Scientist: A tryptophan on a helix stands out at this site on the target, a C2H2-type domain-containing protein from Thermoprotei.

The target sequence is: MPSASALASKLVPYVARIAAGIRVDRKKIEEIAGPSMARIALEVIDRVVPWIVTTRNGLLRCGLCGKGPFTKRGLYLHLIRVHQADIRYMIEDELERLIKVMHTYGAWKI

The starting nanobody is: DVQLQASGGGSVQAGGSLRLSCVASQNIDDFYFMGWYRQVPGSQRERVALIMRKRATYAGSVEGRFTISRDNAKNSIYLQMNNLKPEDSAVYYCRARDQGDYWGQGTQVTVSS

This is the structural model for those sequences.
């Protein structure tokens, strides 16, 4: 079973594509995460994406450093080249947090 | 709504130290990240340091010299700036992010040769 760190590394390109407004195959994300982690991985992506992109006057900007404007591909490449370590840590942190929450709520169903 | 109050700037000789503080009007555990950015007139703001729940990251130009930390009891983050250089002179801004994006007032840091 992959660690949160290993899964986070694999999810970085998908988070970056989604943040840039580029389509991704949801099934591919589910395959990477595996059945037990698929819902958590999708939730993590939804939580991280809004923090790494902003839109100003309809134009894309990096949510971490504010640089822009970018095209969709331009923002994707910027996120990967400049911010991949930060994005990986954001994904990993959210994975660890949601896994802990799911164990707590799953155990006593409240 | 969310208020961020930055302080601790000033003038210092090269090689000196300063400590910046940023106090939030609410519990900082609620933010996904907080951080420090700096801006020289005519340039875009640049990231200096970010602190997330478990991790801090730094711009390469300040790594090893600056340390970001937080004190949840005081709803504050800090930037300890050591071995300051003239190129560190800038207005420093505190930022916090949840679904919103909040910026503090700047605090001026001036480093003389």

Numbering is sequential along each chain, with no antibody scheme. How do they meet?

Colleague: The structures are computed, and every statement about binding rests on prediction rather than measurement. Binder Tyr32 and Arg97 lie against that tryptophan, Trp51. The binder's CDR2 loop faces a helix bearing target Asp86, Tyr89, Met90 and Asp93, while binder Tyr37 and Arg95 hydrogen-bond to the backbone of a target loop.

Scientist: What does leucine in place of Tyr32, in CDR1, do?

Colleague: It outperforms the start in silico and becomes the running best. Leucine keeps the contact with target Trp51 and adds Met90 and Glu94, perhaps fitting between them more easily than a ring.

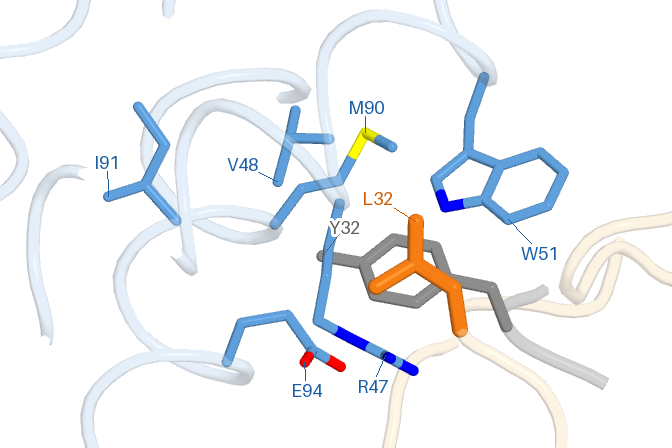
Leucine (orange) in place of Tyr32 (gray), with target Trp51, Met90 and Glu94 in blue. The close-ups each come from a single predicted structure, whose polar contacts are dashed; only those that persist from model to model count as bonds in the text.

Scientist: And histidine in place of Arg55, in CDR2, with glutamine in place of Arg97, in CDR3?

Colleague: This mutant is expected to be a stronger binder, so both stay. Position 55 still touches target Tyr89 but loses salt bridges to Glu92, Asp93 and Glu96. Position 97 stays against target Trp51 without bonding to its backbone. Those losses don't explain the gain.

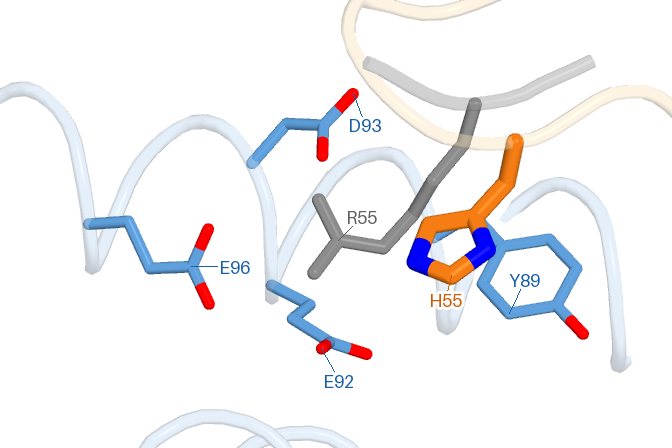
Histidine in place of Arg55, with target Tyr89, Glu92, Asp93 and Glu96.

Scientist: What about isoleucine in place of Leu32?

Colleague: Predicted binding is about the same, and leucine remains. Isoleucine touches target Trp51 and Met90 but not Glu94, suggesting that either aliphatic shape suits this patch.

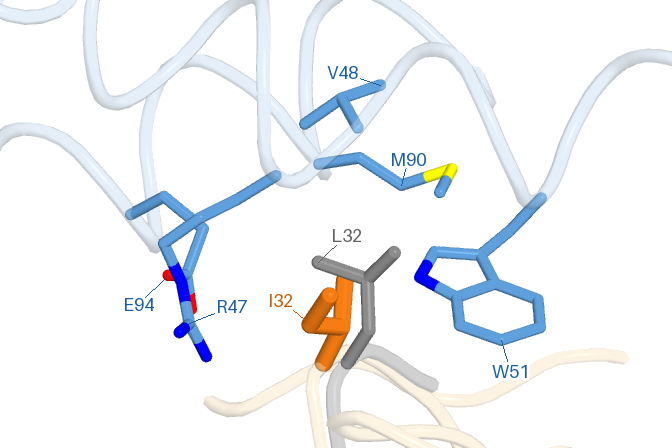
Isoleucine in place of Leu32, near target Trp51, Met90 and Glu94.

Scientist: Phenylalanine in place of Leu32, plus aspartate in place of Leu50 in CDR2?

Colleague: The pair underperforms badly in silico and is dropped. No reliable binding arrangement emerges. Leu50 lies against target Asp86, so aspartate might be repelled, though the ring could also crowd target Trp51.

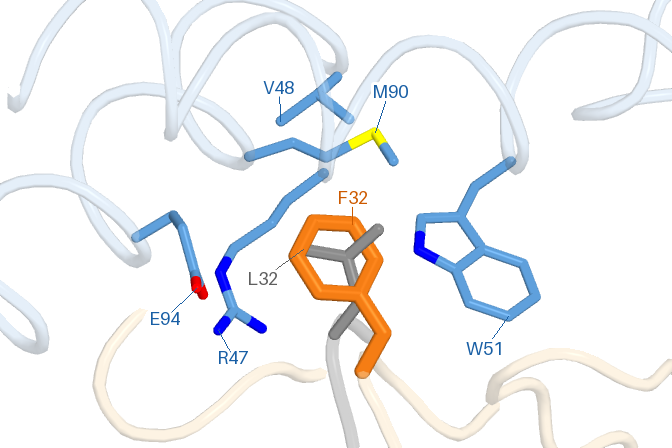
Phenylalanine in place of Leu32, near target Trp51, Met90 and Glu94.

Scientist: In CDR3, how about histidine in place of Arg95 and proline in place of Gln99?

Colleague: A far weaker binder is expected, so neither is kept. Its placement is uncertain. Arg95 hydrogen-bonds to the backbone of target Gly63 and Leu64, which histidine may not reach. Gln99 only grazes target Trp51, but proline could distort CDR3.

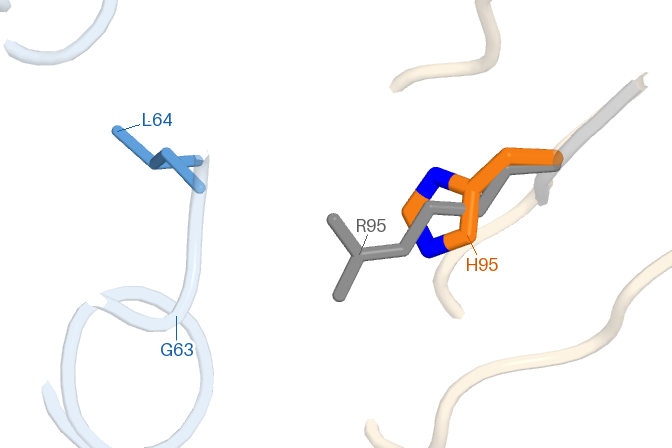
Histidine in place of Arg95, overlaid on the earlier pose beside target Gly63 and Leu64.

Scientist: And lysine in place of Arg95?

Colleague: It underperforms in silico, so arginine stays. Lysine retains the bond to target Gly63 but loses Leu64. Positive charge alone apparently cannot replace arginine's broad, hydrogen-donating tip.

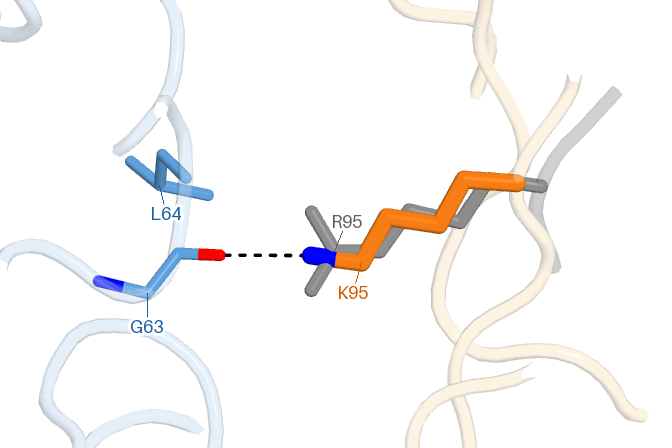
Lysine in place of Arg95, beside target Gly63 and Leu64.

Scientist: What happens with glycine in place of Arg53, in CDR2?

Colleague: That is expected to be a much weaker binder and is set aside. Arg53 contacts target Asp93 and forms a salt bridge with Glu94, whereas the mutant finds no convincing fit. Losing the side chain and loosening the backbone could both matter.

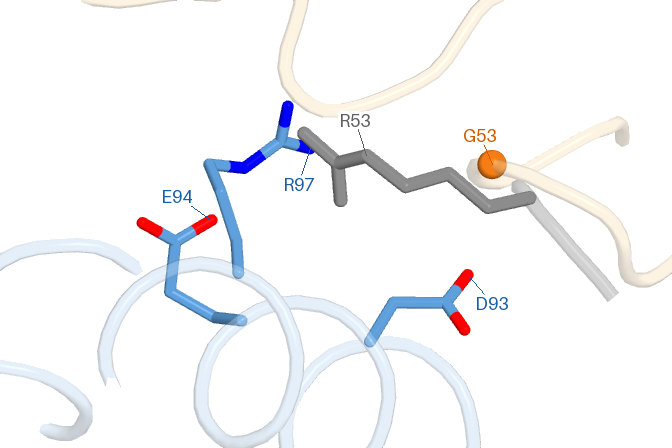
Glycine in place of Arg53, with target Asp93, Glu94 and Arg97.

Scientist: And glycine in place of Asp98, in CDR3?

Colleague: In silico it outperforms the running best and takes over. A backbone hydrogen bond to target Trp51 gives way to a glancing touch, so the contacts don't account for the improvement.

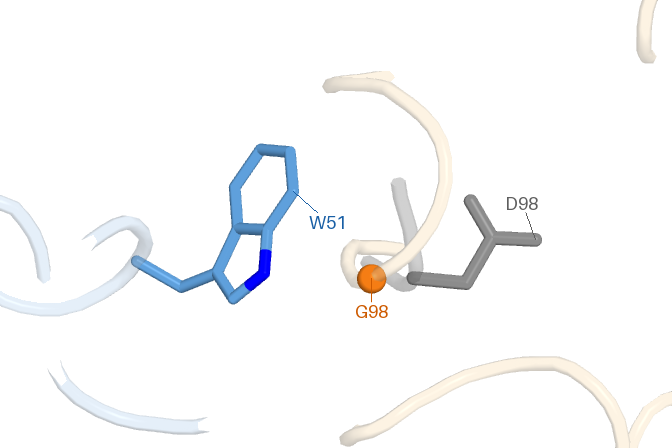
Glycine in place of Asp98, beside target Trp51.

Scientist: How does serine in place of Thr57, in CDR2, fare?

Colleague: A stronger binder is expected, and serine is carried forward. It keeps the hydrogen bond to target Asp86 while shedding threonine's packing against Ala85, Asp86 and Tyr89. Dropping the methyl group may let the nanobody settle differently, as its framework Arg47 now reaches target Cys65 and His83.

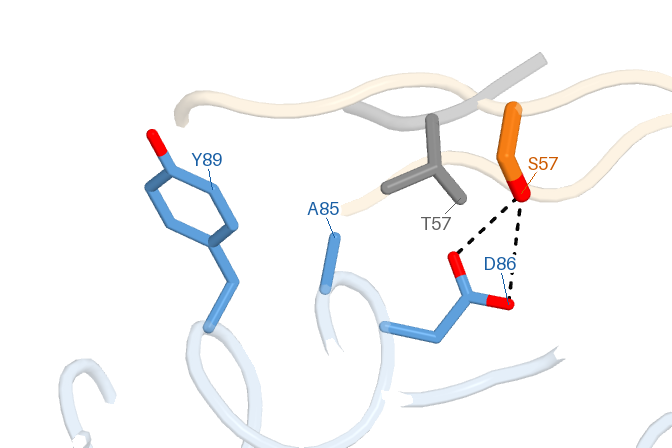
Serine in place of Thr57, with target Ala85, Asp86 and Tyr89.

Scientist: Arginine in place of Leu32, together with leucine in place of Gln99?

Colleague: This mutant outperforms in silico and becomes the running best. Arg32 keeps target Trp51, gives up Met90 and forms a salt bridge with Glu94, which may offset the nearby positive charges of target Arg47 and Arg97. Position 99 loses its faint touch on target Trp51. Neither mutation can be credited alone.

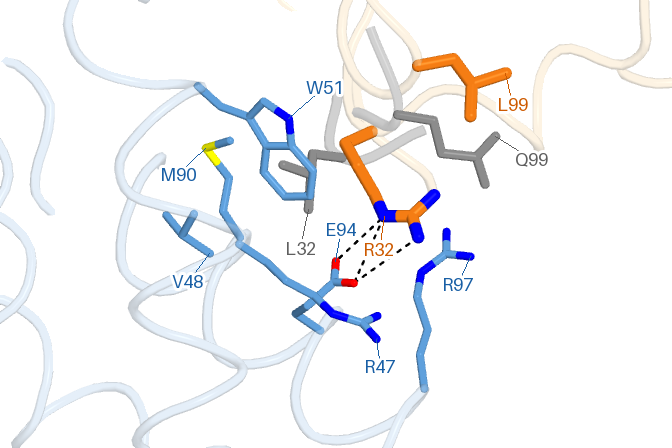
Arginine in place of Leu32 and leucine in place of Gln99, with target Arg47, Trp51, Glu94 and Arg97.

Scientist: What about tyrosine in place of His55 and valine in place of Ser57?

Colleague: They underperform heavily in silico and are discarded. Both old side chains hydrogen-bond to target Asp86, and the mutant has no dependable placement. Valine lacks the hydroxyl, and tyrosine may be too bulky.

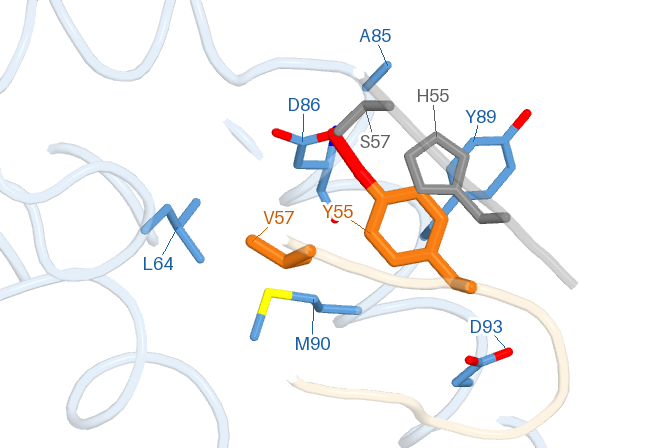
Tyrosine in place of His55 and valine in place of Ser57, near target Ala85, Asp86 and Tyr89.

Scientist: And leucine in place of Arg95?

Colleague: It is expected to be a far weaker binder, so arginine remains. No clear fit emerges, plausibly because a hydrocarbon side chain cannot supply the hydrogen bond to target Gly63.

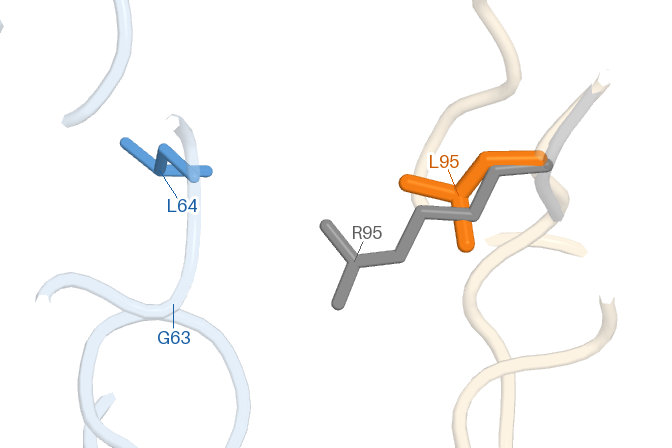
Leucine in place of Arg95, overlaid on the earlier pose beside target Gly63 and Leu64.

Scientist: Leucine in place of Phe31, in CDR1, with arginine in place of Lys54, in CDR2?

Colleague: In silico this underperforms by a wide margin, and neither is kept. Position 31 loses a light touch on target Arg97. Position 54 trades packing and a backbone hydrogen bond with target Tyr89 for a salt bridge to Glu96. The whole binder shifts, and either mutation could be responsible.

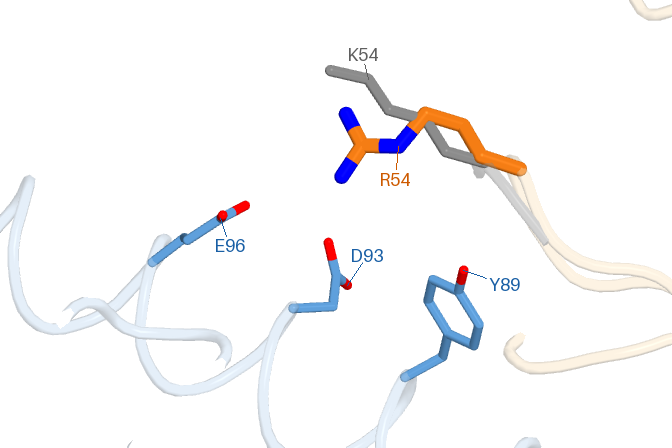
Arginine in place of Lys54, with target Tyr89, Asp93 and Glu96.

Scientist: How about lysine in place of Met52 and isoleucine in place of Lys54, both in CDR2?

Colleague: A much weaker binder is expected, leaving the running best unchanged. The mutant cannot be placed reliably. Met52 nestles against target Asp86, Tyr89 and Met90, where burying a charge may be costly, and branched isoleucine could disturb position 54's hold on Tyr89.

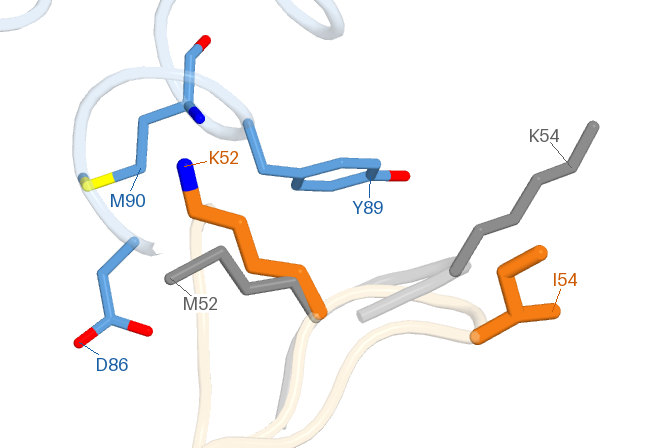
Lysine in place of Met52 and isoleucine in place of Lys54, overlaid on the earlier pose with target Asp86, Tyr89 and Met90.

Scientist: What does threonine in place of Ser57 do now?

Colleague: The reversal underperforms sharply in silico, so serine stays. Threonine keeps the bond to target Asp86 and regains its old packing, but binder Tyr37, Leu50 and Met52 lose contact with target Cys65, Leu64 and Asp86, respectively. The methyl group seems to gain local contact at the wider interface's expense.

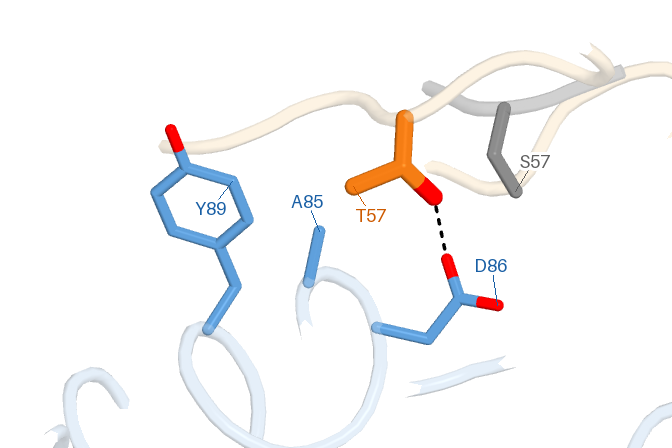
Threonine in place of Ser57, with target Ala85, Asp86 and Tyr89.

Scientist: Leucine in place of Gln97, with glutamate in place of Gly98?

Colleague: This is expected to be a far weaker binder and is not retained. Leu97 still lies against target Trp51, but position 98 no longer brushes it, and binder Tyr37 and Arg47 lose target Cys65. Since glycine also beats aspartate at 98, an acid may be unwelcome there, though leucine could contribute.

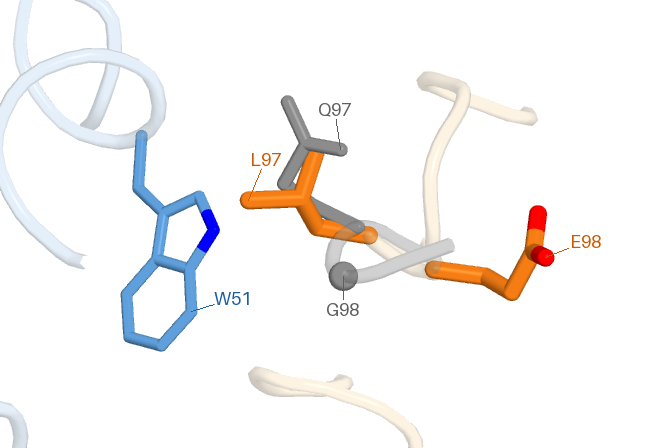
Leucine in place of Gln97 and glutamate in place of Gly98, beside target Trp51.

Scientist: And asparagine in place of His55, with histidine in place of Arg95?

Colleague: The pair underperforms severely in silico and is dropped. His55 contacts target Ala85, Asp86 and Tyr89, and Arg95 bonds to target Gly63, while the mutant's arrangement is unresolved. Losing arginine may be enough, judging by the other mutations there.

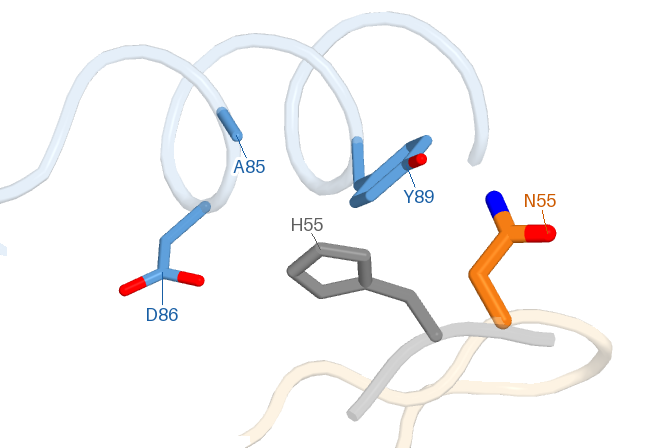
Asparagine in place of His55, with target Ala85, Asp86 and Tyr89.

Scientist: Which design is best overall?

Colleague: The one carrying Arg32, His55, Ser57, Gln97, Gly98 and Leu99. It is expected to be a far stronger binder than the start, with a confidently predicted interface.

Its sequence is: DVQLQASGGGSVQAGGSLRLSCVASQNIDDFRFMGWYRQVPGSQRERVALIMRKHASYAGSVEGRFTISRDNAKNSIYLQMNNLKPEDSAVYYCRAQGLGDYWGQGTQVTVSS

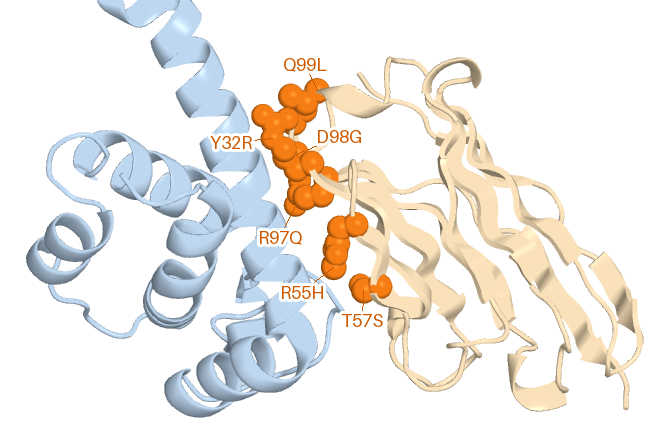
The final complex, with the target pale blue, the binder pale orange and side chains that differ from the start as orange spheres.

Scientist: So what does this target want from a binder?

Colleague: The predictions favor arginine at binder position 95, donating a hydrogen bond to the target backbone at Gly63. Beside target Trp51 they favor a nonaromatic side chain at 32, either aliphatic or, in combination with Leu99, an arginine that reaches target Glu94. Nearby, binder Gln97 supplies packing, and glycine is preferred at 98.

Along the target's acidic helix, the favored binder packs Met52 and Lys54 against target Tyr89, pairs Arg53 with target Asp93, and offers target Asp86 hydrogen bonds from His55 and a small Ser57.

The predictions argue against replacing binder Arg95, stripping the side chain from 53 or branching at 57. Less certainly, they disfavor acids at 50 or 98 and a charge at 52.